# Side-chain swaps in a minibinder against a Variovorax SMI1/KNR4 family protein

The starting design was an 81-residue minibinder that lay against its target, an SMI1/KNR4 family protein from Variovorax, through one strand, two helices and adjoining loops. All structures, and every verdict on whether a swap strengthened, weakened or maintained binding, were computed rather than measured.

Target sequence: MQIIVSSLEDVGFLRADVADAAAGLTRLGIATDSQMGSFYLRYDGPLSSENTGFVLLDVAGARPQESIEASTALVRRKFGWPERYVVLTSFLGGGVMVYDISTEQVYGVDFEGGDALLKNGQLEPRYPSFLEFLRFFFGDASAIV

Starting design: MKLRREFYRRPEEVDKNDPEDIAEYIADRYVGVAAILSLEEVVEFMRDDIADFIRDAGSDVDLDEAAREAERILREKLRRR

Folding the sequences together gives this model.
Amino acid sequence: MQIIVSSLEDVGFLRADVADAAAGLTRLGIATDSQMGSFYLRYDGPLSSENTGFVLLDVAGARPQESIEASTALVRRKFGWPERYVVLTSFLGGGVMVYDISTEQVYGVDFEGGDALLKNGQLEPRYPSFLEFLRFFFGDASAIV
Amino acid sequence: MKLRREFYRRPEEVDKNDPEDIAEYIADRYVGVAAILSLEEVVEFMRDDIADFIRDAGSDVDLDEAAREAERILREKLRRR
């Protein structure tokens, strides 16, 4: 976390308005002391890192592709996803990274069948935790201490 | 490690009197969604968002015109991907 924290601080991703993020996390049912909650109370999005095809979304916003909350509402409404799952990334390439509120695991979900596997409990997590997903996303696996 | 803040235009940066600018603003948000929903569904969502934008901005832009422009712009963006 320290190295990722330094990088985010250096490029100005520190969150200025914590109240909006806390409200969004609460609406999603995400504990503020969870890995995801702790991250989004300190840092904002949306952002991408070099060599990734993903945009890591910020927690709250009014429109699809602008926030985790909006994108999660879309998939819940259109695909009937259980409330334990939230969308972390933009819909680029027909797939998304998905956070499980209950386990903090992260899934890579394509919409060529992976969404059905996720809903049926048959999809294996791609990362054992939100912090491990962040190591992948930032392309610096040694950055999280 | 190089990080980039991804910027979506904010609503106040959109020319509320220009149906094509409104349409482009909305269509940019739906390019990724078109990979997981039918175009018909995406067009319906864009129309709803355009109507909300027009109402919130206090604009008198024609909804049907802006919605047609958004579909045209989205189709062009999808063709280039």

Binder Arg4 and Glu6 formed backbone hydrogen bonds with target Ser48 and Pro46, while binder Leu3 sat in a largely hydrophobic patch including Phe13 and Phe138. On the binder's first helix, Arg29 formed a salt bridge with target Glu66, and Val33 and Ile36 met the surface around Phe91. Phe45, on the second helix, rested against target Arg77 and Lys78.

Trial 1. Swapping binder Lys2 to Thr and Ile36 to Tyr ranked lower than the start. Lys2 had only grazed the target, whereas Ile36 had nestled among target Phe79, Phe91, Gly94 and Phe111. The variant could not be placed reliably. Tyrosine may have crowded that site, but the two swaps were not separated.

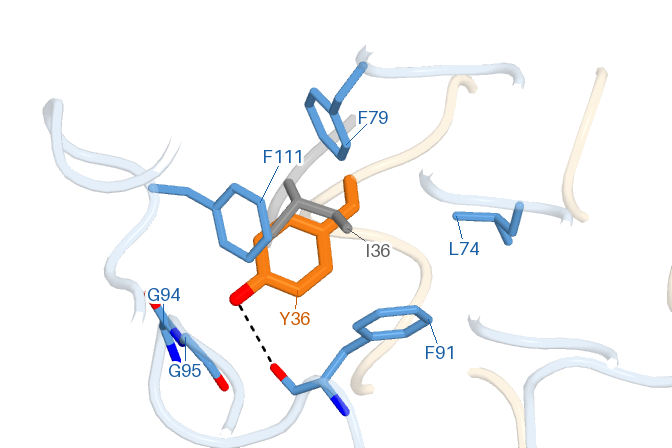
Ile36 to Tyr near target Phe79, Phe91 and Phe111, with the old side chain gray, the new one orange and target residues blue. The close-ups each come from a single predicted structure, whose polar contacts are dashed; the text goes by what most predictions agree on, which may be fewer bonds.

Trial 2. Glu6 to Ile, in the loop after the binder's strand, left predicted binding about the same, and the starting design was retained. Glutamate had touched target Pro46, Leu47 and Val55 and hydrogen-bonded to Ser48. The new contacts were uncertain, but the charge appeared dispensable.

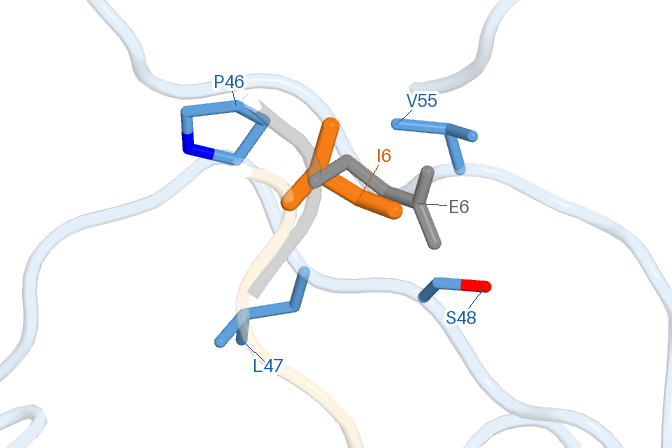
Glu6 to Ile beside target Pro46, Leu47, Ser48 and Val55.

Trial 3. Ile36 to Phe, made alone, was expected to reduce affinity. No dependable structure emerged to compare with isoleucine's fit among the target's phenylalanines. Since both side chains are hydrophobic, the ring's size or shape was the likelier problem.

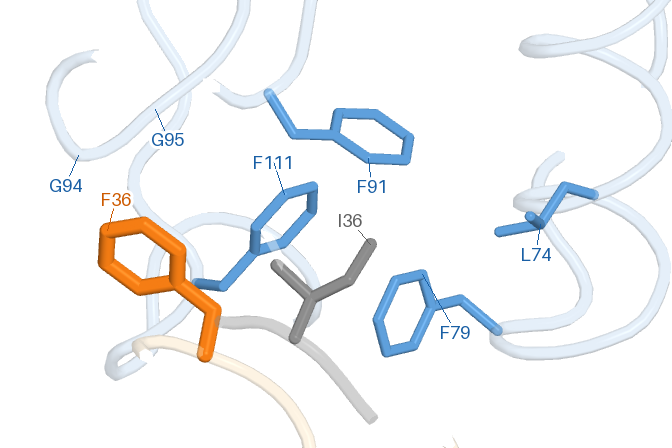
Ile36 to Phe among target Leu74, Phe79, Phe91 and Phe111.

Trial 4. Gly32 to Asp, in the first helix, ranked higher and gave the best design so far. Glycine had scarcely reached target Phe91, while aspartate lay against Gln65, Phe91 and Leu92. Among other gains, binder Tyr8 formed a hydrogen bond to target Gln65. The added side chain probably filled unused space at a partly polar spot.

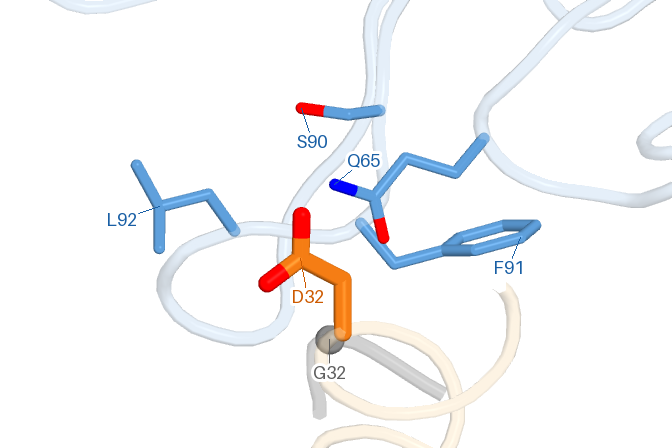
Gly32 to Asp beside target Gln65, Ser90, Phe91 and Leu92.

Trial 5. Ala57 to Val, in the second helix, ranked level with the best design so far and was not kept. Neither residue made lasting contact with the target, consistent with a position outside the interface.

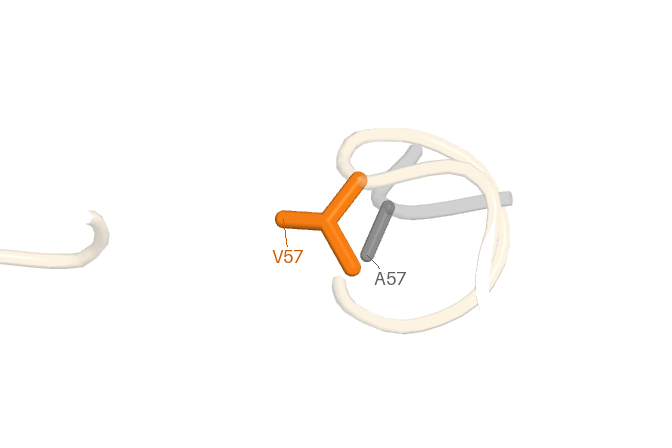
Ala57 to Val, with no target residue near enough to draw.

Trial 6. Val33 to Met made the design less likely to bind, by the model. Valine had pressed against target Leu74 and Phe91 from the first helix. The longer methionine may have fitted poorly there, although the modelled complex was too uncertain to show it.

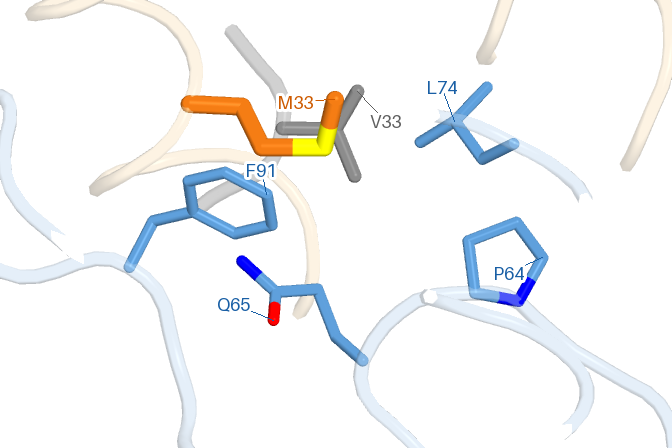
Val33 to Met near target Pro64, Gln65, Leu74 and Phe91.

Trial 7. Predicted binding was weaker with Lys2 to Arg, near the binder's N-terminus. Arginine kept the backbone hydrogen bond and packing that lysine now had with target Glu50, and added a salt bridge to it. However, binder Tyr8 lost its contacts with target Gln65. The local contacts alone did not explain the decline.

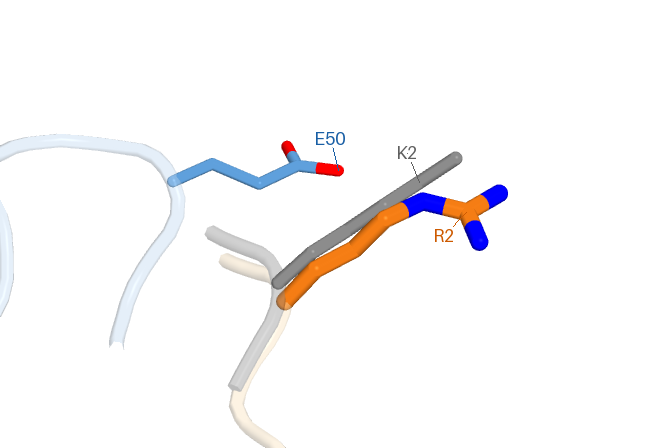
Lys2 to Arg beside target Glu50.

Trial 8. Glu6 to Ile together with Phe45 to Asp was expected to enhance affinity, and both swaps were carried forward. Ile6 preserved the backbone hydrogen bond to target Pro46 and touched Ser48 and Val55. Phe45 had by now been leaning on target Leu74 and Arg77, whereas Asp45 formed salt bridges with Arg77 and Lys78, replacing those from binder Asp48 and Glu41. Because Ile6 alone had made little difference, this charge pairing probably drove the gain, though that earlier trial lacked Asp32.

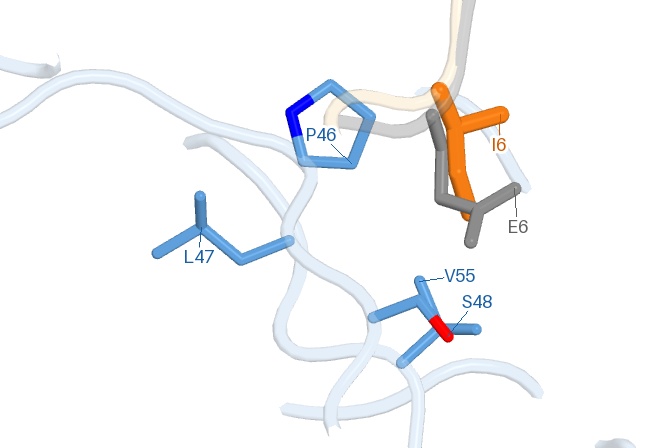
Glu6 to Ile with target Pro46, Leu47, Ser48 and Val55.

Trial 9. Arg5 to Pro in the strand, with Asp28 to Thr in the first helix, ranked lower. Proline still touched target Phe13 but gave up arginine's salt bridge to Asp44, and binder Leu3 and Ile6 lost some packing. Position 28 lost only a marginal contact with target Gln65. A missing charge or distorted strand was a plausible cause, but neither swap was tested alone.

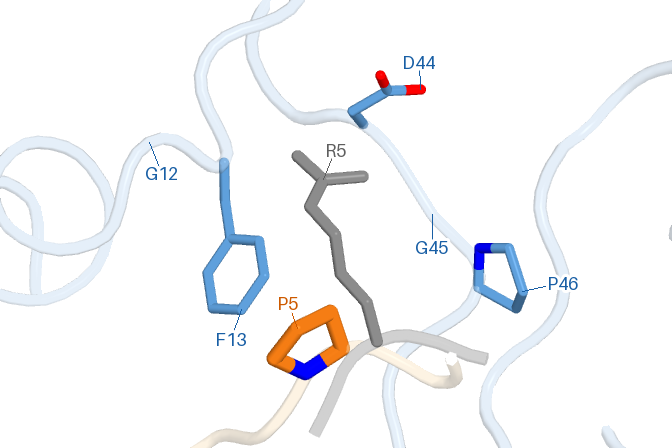
Arg5 to Pro near target Phe13, Asp44 and Pro46.

Trial 10. Arg29 to Asn left predicted affinity essentially unchanged and was not adopted. The salt bridge to target Glu66 gave way to a hydrogen bond with the Pro64 backbone, and contacts around target Arg63 were rearranged. The gains and losses apparently balanced.

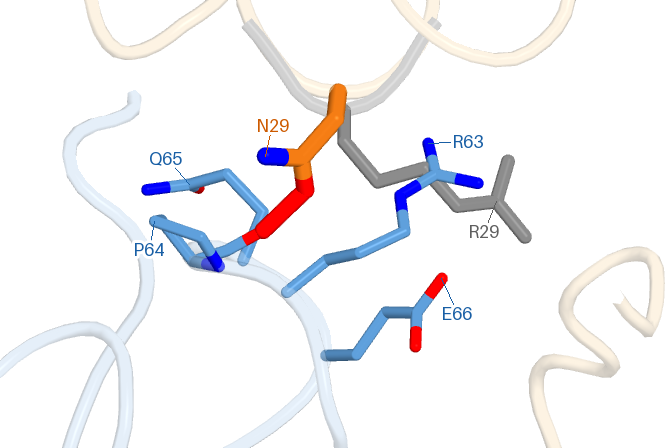
Arg29 to Asn beside target Arg63, Pro64, Gln65 and Glu66.

Trial 11. With Asp32 to Tyr and Glu41 to Met, predicted binding was far weaker. Tyrosine retained contact with target Phe91 and Leu92 but not Gln65, while Met41, in the second helix, engaged target Lys78 more closely than glutamate had. Binder Asp49 also lost its salt bridge to target Arg63. The bulky ring may have shifted the binder, although either swap could have contributed.

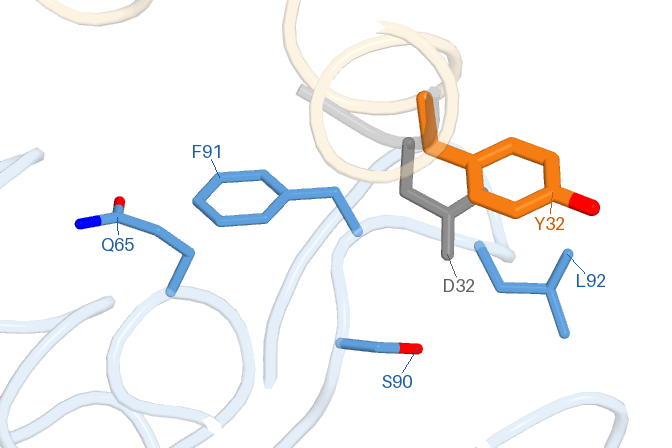
Asp32 to Tyr near target Gln65, Ser90, Phe91 and Leu92.

Trial 12. Arg5 to Trp combined with Ile36 to Leu was much less likely to bind, by the model. How this variant sat remained unresolved. Tryptophan could not replace the salt bridge to target Asp44, and leucine's different branching may have suited the site around target Phe91 less well. Their separate effects were unknown.

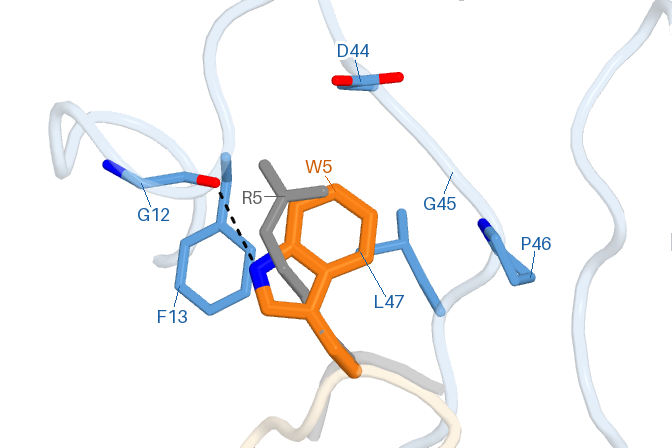
Arg5 to Trp near target Phe13, Asp44 and Leu47.

Trial 13. Ile36 to Val ranked lower. Valine, one carbon smaller, still met target Phe91, Gly94 and Phe111 but no longer reached Phe79, and binder Asp49 parted from target Arg63. Together with the phenylalanine result, this suggested a site closely matched to isoleucine's size and shape.

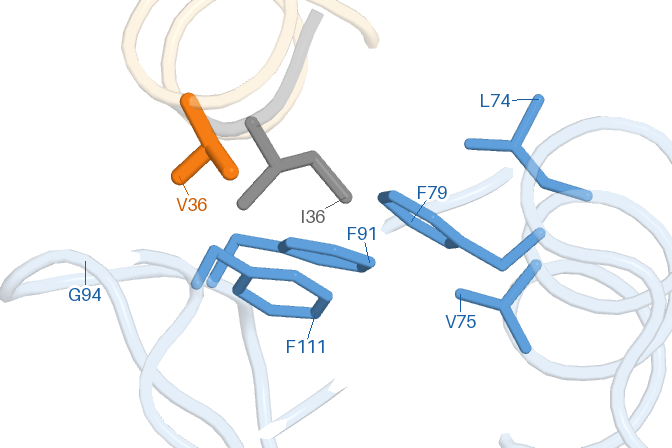
Ile36 to Val among target Phe79, Phe91, Gly94 and Phe111.

Trial 14. Val33 to Leu was expected to reduce affinity. Leucine touched the same target residues as valine, namely Pro64, Leu74 and Phe91, but neighbouring binder Asp32 lost contact with target Leu92. As with methionine, extra length may have kept the helix from seating closely.

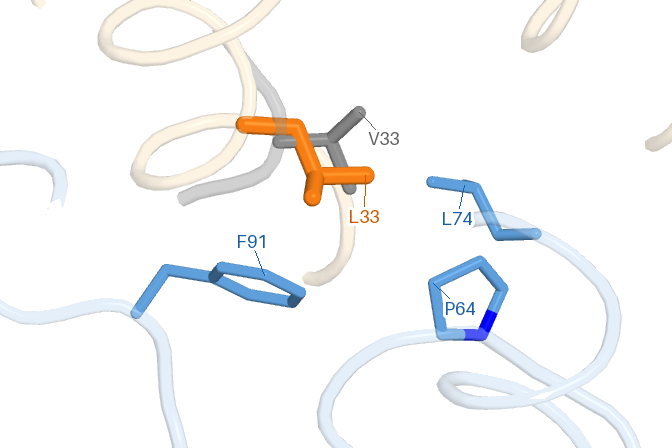
Val33 to Leu beside target Pro64, Leu74 and Phe91.

Trial 15. Arg29 to Tyr with Ile36 to His ranked far lower. Tyrosine exchanged the salt bridge to target Glu66 for a hydrogen bond. Histidine hydrogen-bonded to the backbone of target Phe91 but lost Phe79. A polar ring in hydrophobic surroundings may have been costly, though its effect was not isolated.

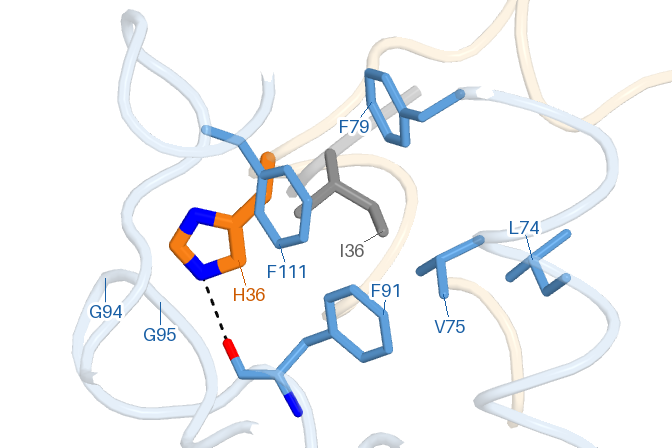
Ile36 to His among target Phe79, Phe91, Gly94 and Phe111.

Trial 16. Leu3 to Ile, in the strand, made predicted binding far stronger and was kept. Both residues touched target Ser49 and Phe138, but isoleucine traded Phe13 for Leu47 and Phe137. Binder Arg5 also reached target Leu47, and binder Asp32 gained a hydrogen bond to target Ser90. Branching at the beta carbon generally favors strands, and here it may also have improved the hydrophobic fit.

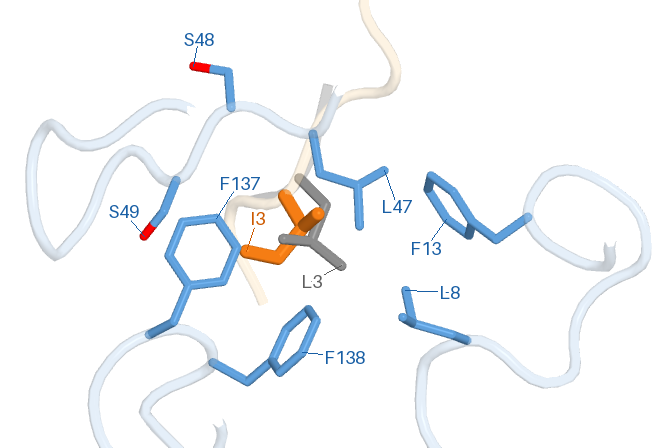
Leu3 to Ile near target Phe13, Leu47, Ser49, Phe137 and Phe138.

The best design overall came from trial 16 and ranked far higher than the start, with a confidently predicted interface. It combined Leu3 to Ile, Glu6 to Ile, Gly32 to Asp and Phe45 to Asp.

Final design: MKIRRIFYRRPEEVDKNDPEDIAEYIADRYVDVAAILSLEEVVEDMRDDIADFIRDAGSDVDLDEAAREAERILREKLRRR

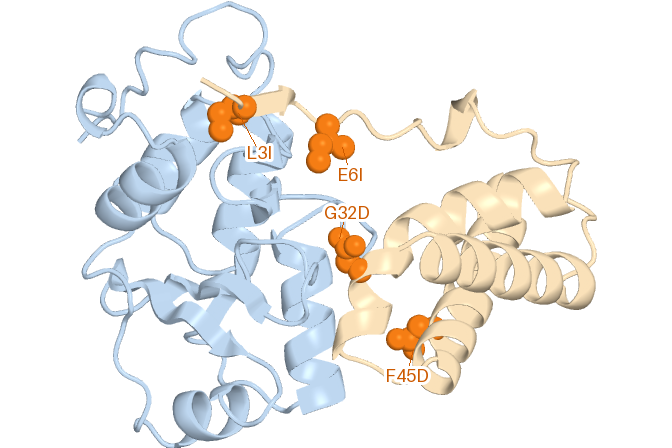
The final complex, with the target pale blue, the binder pale orange and side chains that differ from the start as orange spheres.

Against this target, the predictions favored an N-terminal segment hydrogen-bonded to the backbone of target Pro46, Ser48 and Glu50, with binder Ile3 set against Leu47, Phe137 and Phe138. On the first helix, they favored Asp32 beside target Gln65 and Ser90, and the compact, branched hydrophobes Val33 and Ile36 around target Phe91. They also appeared to favor complementary charges, with binder Asp45 facing Arg77 and Lys78, and binder Arg5 facing Asp44, although that evidence came from paired swaps. Binder position 6 accepted glutamate or isoleucine, and position 29 arginine or asparagine. The predictions disfavored longer side chains at 33, larger or smaller ones at 36, and arginine at 2. Less certainly, they argued against tyrosine at 32 and proline or tryptophan at 5.